# Tuning a minibinder against a cupredoxin-like domain

The binder covers a patch of exposed strands and neighbouring loops on an EfeO-type cupredoxin-like domain-containing protein from a Thermoleophilaceae bacterium.

Target sequence: MRAASVLLFAGASILSAGCSDAPDDRPARSVTVPPSKAVEIRAEEYRFDPGRVVVKEAGAGARLRIVMRNRGKLAHNLNVRKEDRDLASIRSFPPGQERAVSASLTPGDYELVCTVADHEDLGMVGKLEVR

Starting binder: QQFVQEPLDSDFIVNQINWEAERFPDPEKAREFLRKAEEIRNDEEFEDLVSEMQREIEREYLRR

Predicted complex (target, then binder):
């Protein structure tokens, strides 16, 4: 006669949400650069740093080099947007990498937007002002 | 004036999508995304697939 013993492994399993970073609600950092200097941006979940860039003394416009470093855990992109048009873009790329784009921009106010997934809705937007 | 981007080529697409796919514990799901990557023809389709993969990763593994 075989006795089958079922040992029920009783463990208190407390499903905790994994440690996640809360949204960063600190004020966005602002930088001002001349048009001859690269605009340098770091990306992470879910913001650009700096969150505001002013390109000063652009005259009638500037050819800008925009460099993004992905310091996050997810892929991010960058779109330079005005009046719902993308005027320059950096394609999505993985963490730990750096990509760049050059664009000729006239004076005005532009948005910086990550369009990956829901990142824009999570607050991954910034400002680029060409003066 | 136009901005200049690198051409979207198959090696760039595959390298990016492989990086995303390695984050999935389900190998069948990873293979599904890699198969979709073979059909990418332009930047819109590339970014759409990246976004699809990121939504799933974020909802399951990285939601804060």
């Amino acid at each position: 006669m075989r006795a089958a013993s079922v040992l029920l492994f009783a463990g208190a399993s407390i499903l905790s949400a994994g440690c996640s970073d809360a949204p960063d609600d600190r004020p966005a950092r602002s930088v001002t650069v001349p048009p001859s200097k690269a605009v340098e941006i770091r990306a992470e979940e879910y913001r650009f740093d700096p969150g505001r860039v002013v390109v000063k003394e652009a005259g009638a416009g500037a050819r800008l080099r925009i460099v993004m470093r992905n310091r996050g855990k997810l892929a991010h992109n960058l779109n330079v947007r005005k009046e719902d048009r993308d005027l320059a873009s950096i394609r999505s790329f993985p963490p730990g990498q750096e990509r760049a784009v050059s664009a000729s921009l006239t004076p005005g106010d532009y948005e910086l937007v990550c369009t990956v997934a829901d990142h824009e809705d999570l607050g991954m937007v910034g400002k680029l002002e060409v003066r | 004036q136009q901005f200049v981007q690198e051409p979207l080529d198959s090696d760039f697409i595959v390298n990016q999508i492989n990086w995303e796919a390695e984050r999935f514990p389900d190998p069948e799901k990873a293979r599904e995304f890699l198969r979709k990557a073979e059909e990418i023809r332009n930047d819109e389709e590339f970014e759409d697939l990246v976004s699809e993969m990121q939504r799933e990763i974020e909802r399951e593994y990285l939601r804060r």

The binder has an N-terminal loop and three helices. It is 64 residues long, so higher numbers belong to the target, and the rest belong to the binder unless marked otherwise. All structures and outcomes here come from computation, not from an assay. Each variant is made from the baseline, the best design so far.

## 1. F3L/D43E

What happens with F3L in the N-terminal loop and D43E in helix 3?

Result: The variant ranks about the same, and the baseline stays. Leu3 keeps Leu87 and Ala88 and adds Asp86, but gives up Ser89, Val101 and Ala103. Glu43 preserves the salt bridge to Arg91. New backbone hydrogen bonds from Val4 to Leu87 and Ser89 may offset the lost ring.

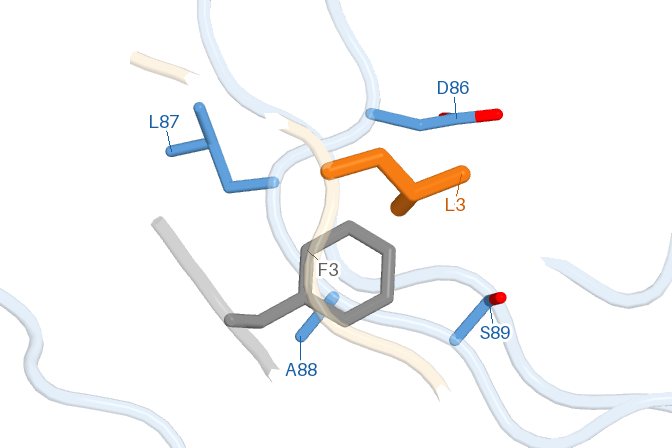
F3L near target Asp86 to Ser89 (blue), with the old side chain gray, the new one orange and the old binder laid onto the new pose. The close-ups each come from a single predicted structure, whose polar contacts are dashed; some don't hold up in repeat predictions, and the text doesn't count them.

## 2. Q5E/Q54D

Q5E/Q54D puts acids in the loop and helix 3. How does it fare?

Result: Predicted binding is weaker, so neither is kept. Glu5 leaves Arg91 for a salt bridge with Arg65, and Asp54 hydrogen-bonds to His119. Meanwhile Phe3 loses Ala88, Ser89 and Val101, which may outweigh those gains.

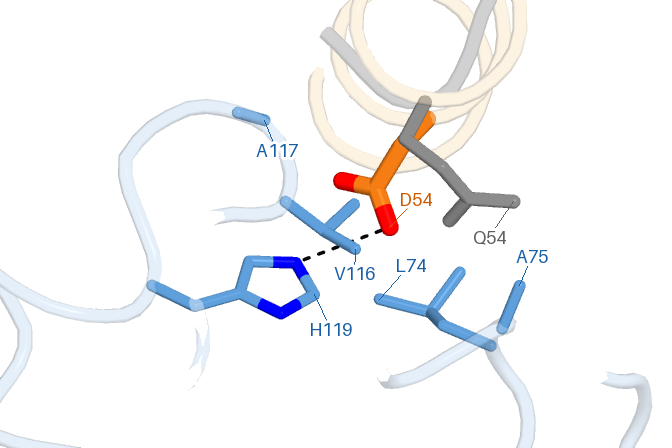
Q54D with target Leu74, Val116 and His119.

## 3. Q54D

What does Q54D do alone?

Result: The ranking is essentially unchanged, and the baseline stands. Asp54 still lies against Leu74 and Val116, and bonds to the Ala75 backbone. The previous loss therefore probably involves Q5E.

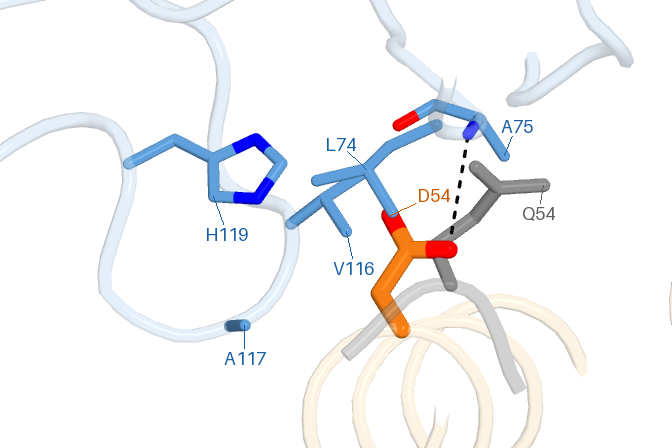
Q54D with target Leu74, Ala75 and Val116.

## 4. F3W/E6D/F46N/R63K

How does the binder take F3W/E6D/F46N/R63K, split between the loop and helix 3?

Result: It is far less likely to bind, by the model, and the variant is dropped. Phe3 had covered the target's strands and the Glu6 backbone had bonded to Arg91, while Phe46 and Arg63 were marginal. No reliable placement emerges, so the cause remains open.

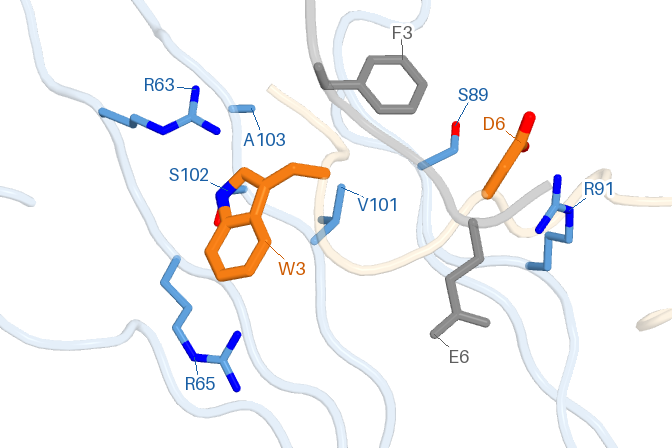
F3W/E6D laid onto the earlier pose, near target Ser89, Arg91 and Val101.

## 5. F12E

What if F12E swaps a ring in helix 1 for an acid?

Result: Predicted affinity is higher, and this becomes the baseline. Phe12 rested against Arg91, whereas Glu12 forms a salt bridge with it. Asp43 also settles against Arg91, whose positive charge seems to favor acidic neighbours.

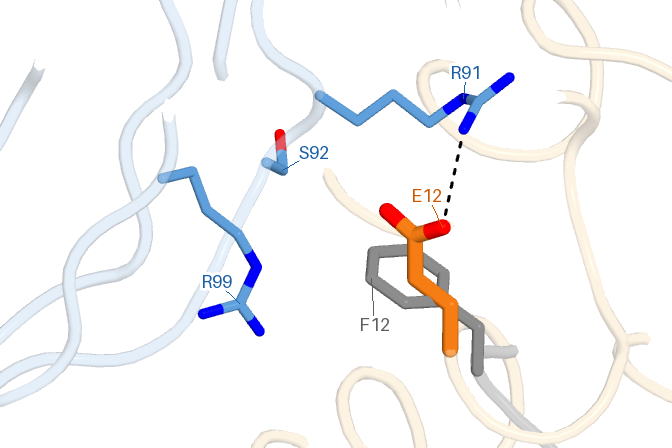
F12E with target Arg91, Ser92 and Arg99.

## 6. Q5Y/S51F/L62N

What follows from Q5Y in the loop with S51F/L62N in helix 3?

Result: The variant ranks far lower and is discarded. The model cannot place it with confidence. Ser51 had bonded to the backbone of Thr115 and Ala117, which a bulky phenylalanine side chain cannot do, though no replacement is tested separately.

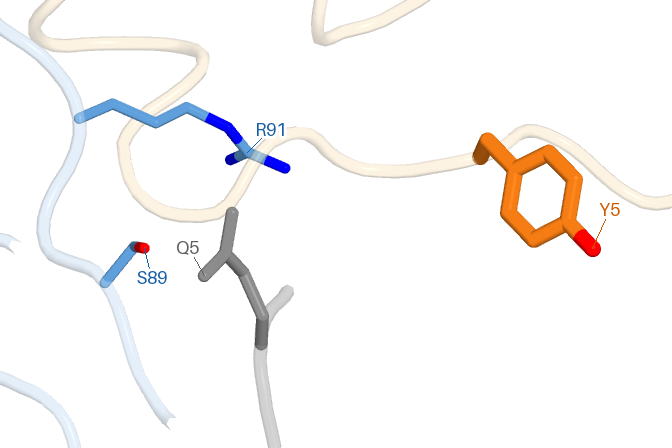
Q5Y laid onto the earlier pose, near target Ser89 and Arg91.

## 7. Q2P

Does Q2P, near the binder's N-terminus, matter?

Result: Predicted binding holds level, so Gln2 stays. Glutamine only grazed Ser104, while proline rests on it and makes a backbone hydrogen bond. The added contact brings no evident advantage.

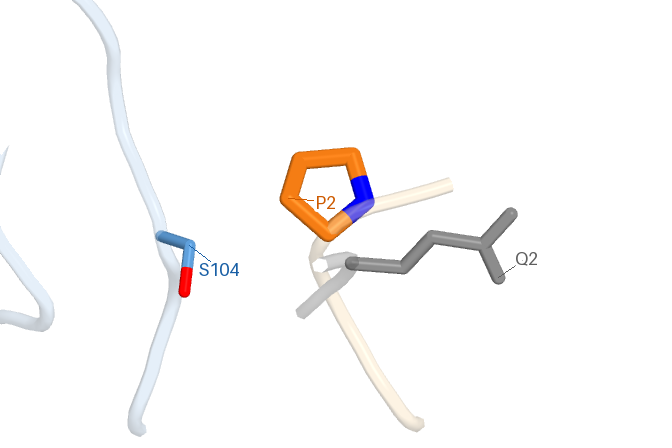
Q2P beside target Ser104.

## 8. V4Y/Q5E/E58Q

Where does V4Y/Q5E/E58Q lead, changing the loop and helix 3 together?

Result: It ranks higher, and all three replacements carry forward. The pose shifts. Val4 had little contact, but Tyr4 lies against Ser89 and Arg91. Glu5 trades Arg91 for Val101, a salt bridge to Arg65 and a bond to the Ser102 backbone. Gln58 loses the glutamate's hydrogen bonds to target Tyr46 and His119. The loop's new fit may drive the gain, and the effect of Q5E seems to depend on its company.

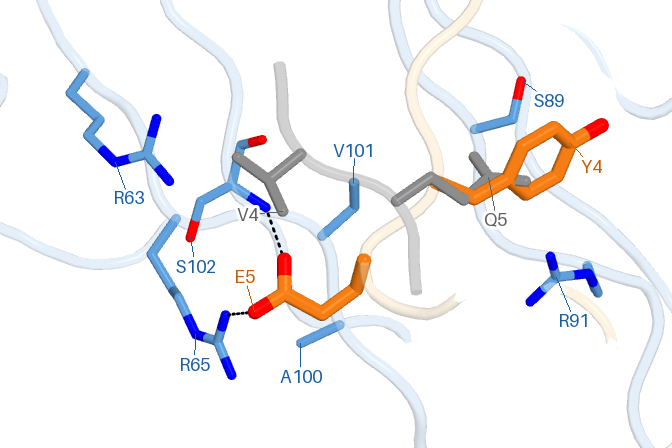
V4Y/Q5E with target Arg65, Ser89, Arg91 and Ser102.

## 9. Q2P/Q16V

How does Q2P behave alongside Q16V in helix 1?

Result: Predicted binding is stronger, giving a new baseline. Pro2 gives up hydrogen bonds to Asn79 and Ser89 and sits against Asp86, Ala88 and Ser89. The smaller, nonpolar Val16 trades Phe93 and Pro94 for Ser92, which Phe46 now also meets. Closer packing may help, but since the pose has shifted after the lone Q2P test, neither replacement can take the credit.

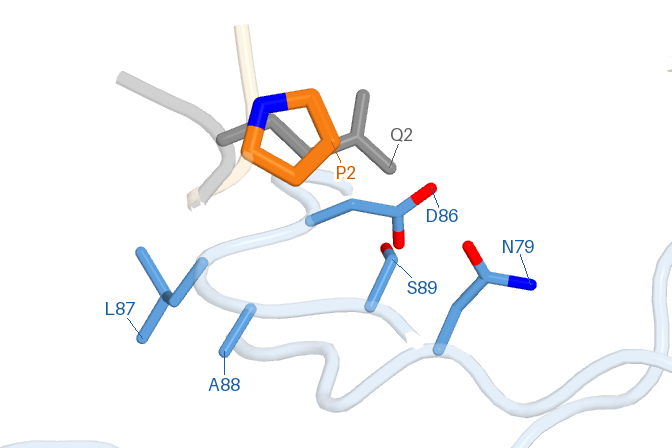
Q2P with target Asn79, Asp86, Ala88 and Ser89.

## 10. A37G

What does removing a methyl group from helix 2 with A37G do?

Result: The rank hardly moves, and Ala37 remains. Neither residue touches the target steadily. Some contacts of Pro2 and Phe3 lapse without apparent cost.

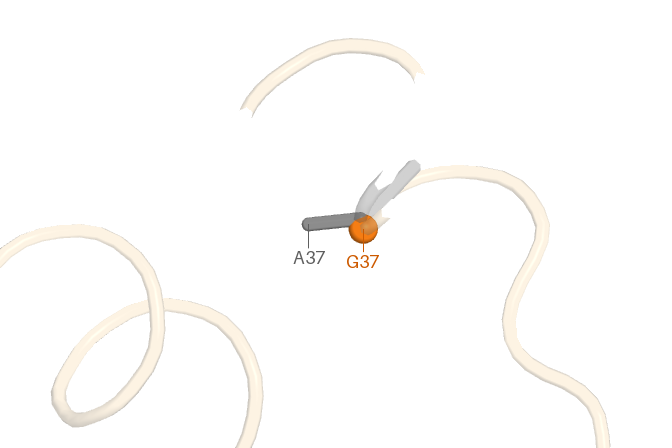
A37G, with no target residue close enough to draw.

## 11. Y4F/E20D/E47D/R55K

Y4F/E20D/E47D/R55K makes like-for-like replacements in the loop and helices 1 and 3. What is the effect?

Result: Predicted affinity is far lower, and none is kept. Phe4 and Lys55 retain their partners. However, Asp20 loses the hydrogen bond to the Ala75 backbone, and Asp47 loses those to Asn77 and Ser92. Aspartate is one carbon shorter than glutamate, so lost reach is a plausible cause.

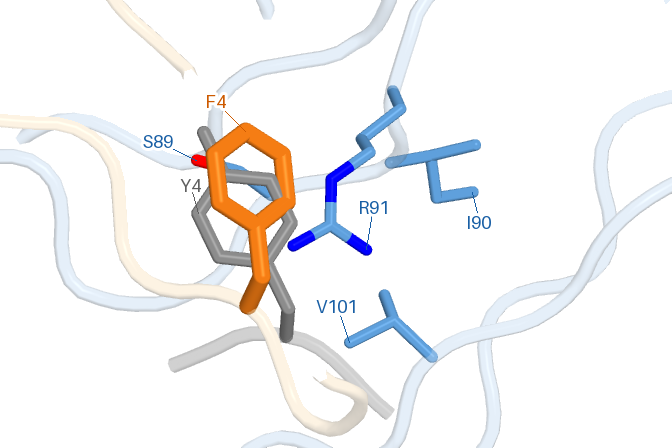
Y4F with target Ser89, Ile90 and Arg91.

## 12. E6N/D11E/Q54D

And E6N/D11E/Q54D, spread over the same three segments?

Result: It roughly ties with the baseline, which stays. Asn6 keeps the bond to Arg91, made through its backbone, and position 11 remains off the interface. Asp54 keeps the His119 bond and rests on Ala117, but loses Ala75 and approaches the like-charged Asp118. These effects may cancel.

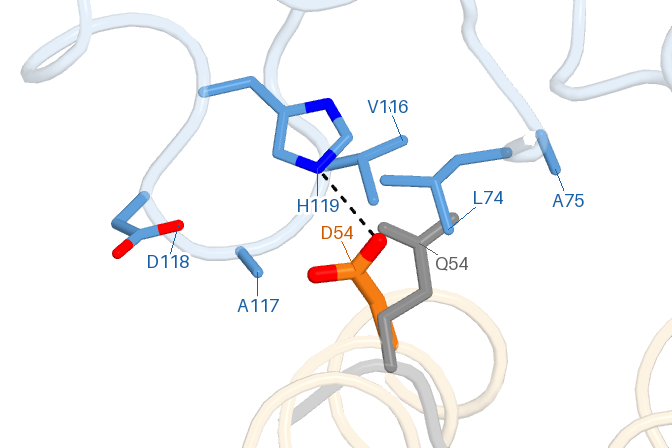
Q54D with target Ala75, Asp118 and His119.

## 13. W19K

What happens when W19K puts a flexible, charged side chain in helix 1?

Result: By the model, binding is about as likely as before, and Trp19 stays. Tryptophan covered Leu74, Pro94 and Pro95, while lysine reaches only Pro94. The ring apparently contributes less than its size suggests.

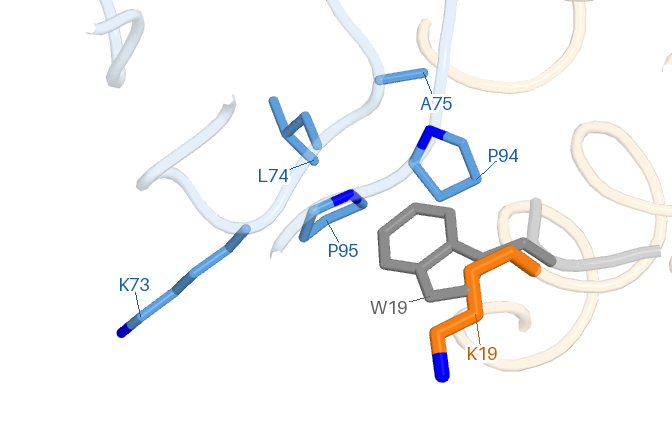
W19K with target Leu74, Pro94 and Pro95.

## 14. E47D

How does E47D in helix 3 fare by itself?

Result: Predicted binding is weaker, so Glu47 is retained. The charge is unchanged, but the hydrogen bonds to Asn77 and Ser92 vanish, and Pro2 loses its packing too. This suggests that length matters here, at least in this baseline.

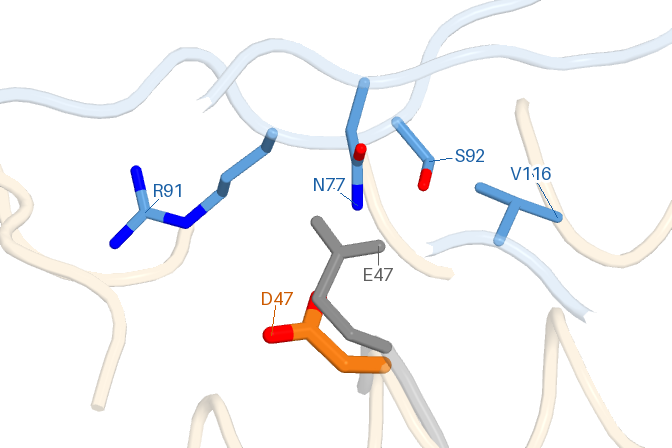
E47D with target Asn77 and Ser92.

## 15. F3Y/E6N/P25L/Y61R

What comes of F3Y/E6N/P25L in the loops with Y61R in helix 3?

Result: The variant is more likely to bind, by the model, and becomes the baseline. Tyr3 keeps the backbone pairing with Leu87 and Ser89 and extends its packing to Ser102. Asn6 still bonds to Arg91, and positions 25 and 61 have no lasting contact before or after. Elsewhere Val16 gains Phe93 and Pro94. Tyr3 is a plausible but unproven contributor.

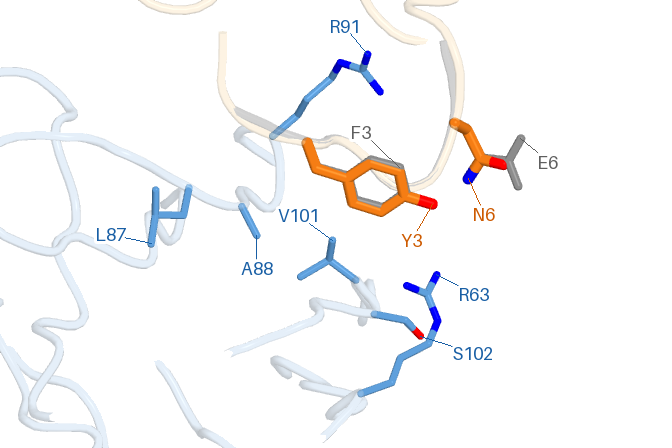
F3Y/E6N with target Leu87, Arg91, Val101 and Ser102.

## 16. Y4L/P7I/E47L/V50I

Y4L/P7I/E47L/V50I places branched nonpolar side chains in the loop and helix 3. How does it rank?

Result: It ranks far lower and is set aside. No dependable pose is found. Leucine cannot reproduce the side-chain hydrogen bonds of Glu47, and the packing of Tyr4 on Ser89 and Arg91, or of Val50 on Ser92 and Val116, may also suffer.

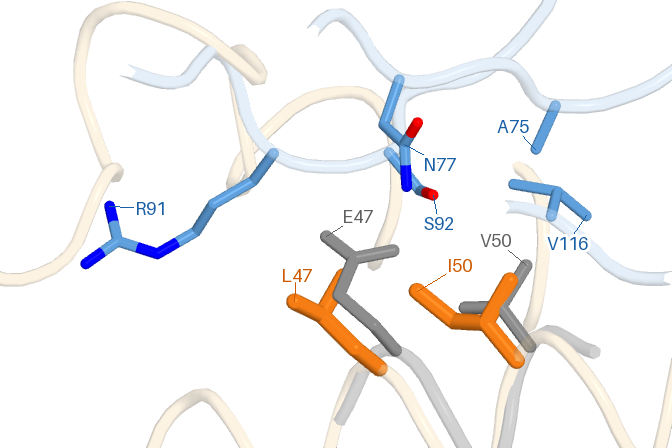
E47L/V50I laid onto the earlier pose, near target Asn77, Ser92 and Val116.

## 17. P7S/F24W/E47D

What about P7S/F24W/E47D, in the loop, helix 1 and helix 3?

Result: Predicted affinity is about the same, and the baseline holds. Positions 7 and 24 still only brush the target. Asp47 again loses the bonds to Asn77 and Ser92, and the contacts do not explain why that is tolerated here.

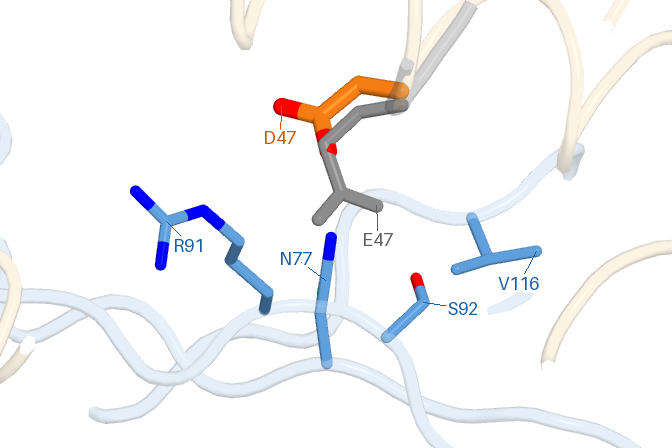
E47D with target Asn77, Arg91 and Ser92.

## What this target wants

Variant 15 is the best overall and ranks far higher than the start. It carries Q2P/F3Y/V4Y/Q5E/E6N/F12E/Q16V/P25L/E58Q/Y61R.

Final binder: QPYYENPLDSDEIVNVINWEAERFLDPEKAREFLRKAEEIRNDEEFEDLVSEMQREIQRERLRR

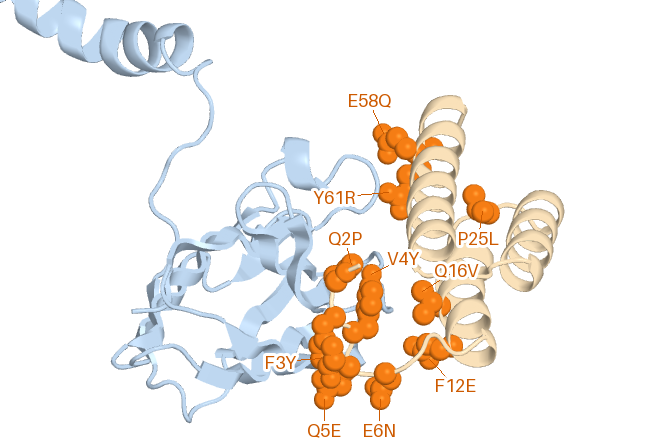
The final complex, with the target pale blue, the binder pale orange and side chains that differ from the start as orange spheres.

The predictions favor an N-terminal loop that pairs its backbone with Leu87 and Ser89, with aromatic residues at binder position 3, against Ala88 and Val101, and position 4, against Ser89 and Arg91. They also favor acids at positions 12 and 43 facing the target's arginines. In the final model Asp43 pairs with Arg91 and Glu12 with Arg99, and F12E is the only gain traced to a single replacement.

Along the helices, the favored design has compact nonpolar residues at 16 and 50, a small polar one at 51 beside Ala117, and a hydrogen-bonding one at 54 near Ala75 and His119. Glutamate at 47 reaches Asn77 and Ser92, and shortening it usually weakens predicted binding. Bulk at 51 and a nonpolar residue at 47 also look best avoided, although both warnings rest on combined replacements.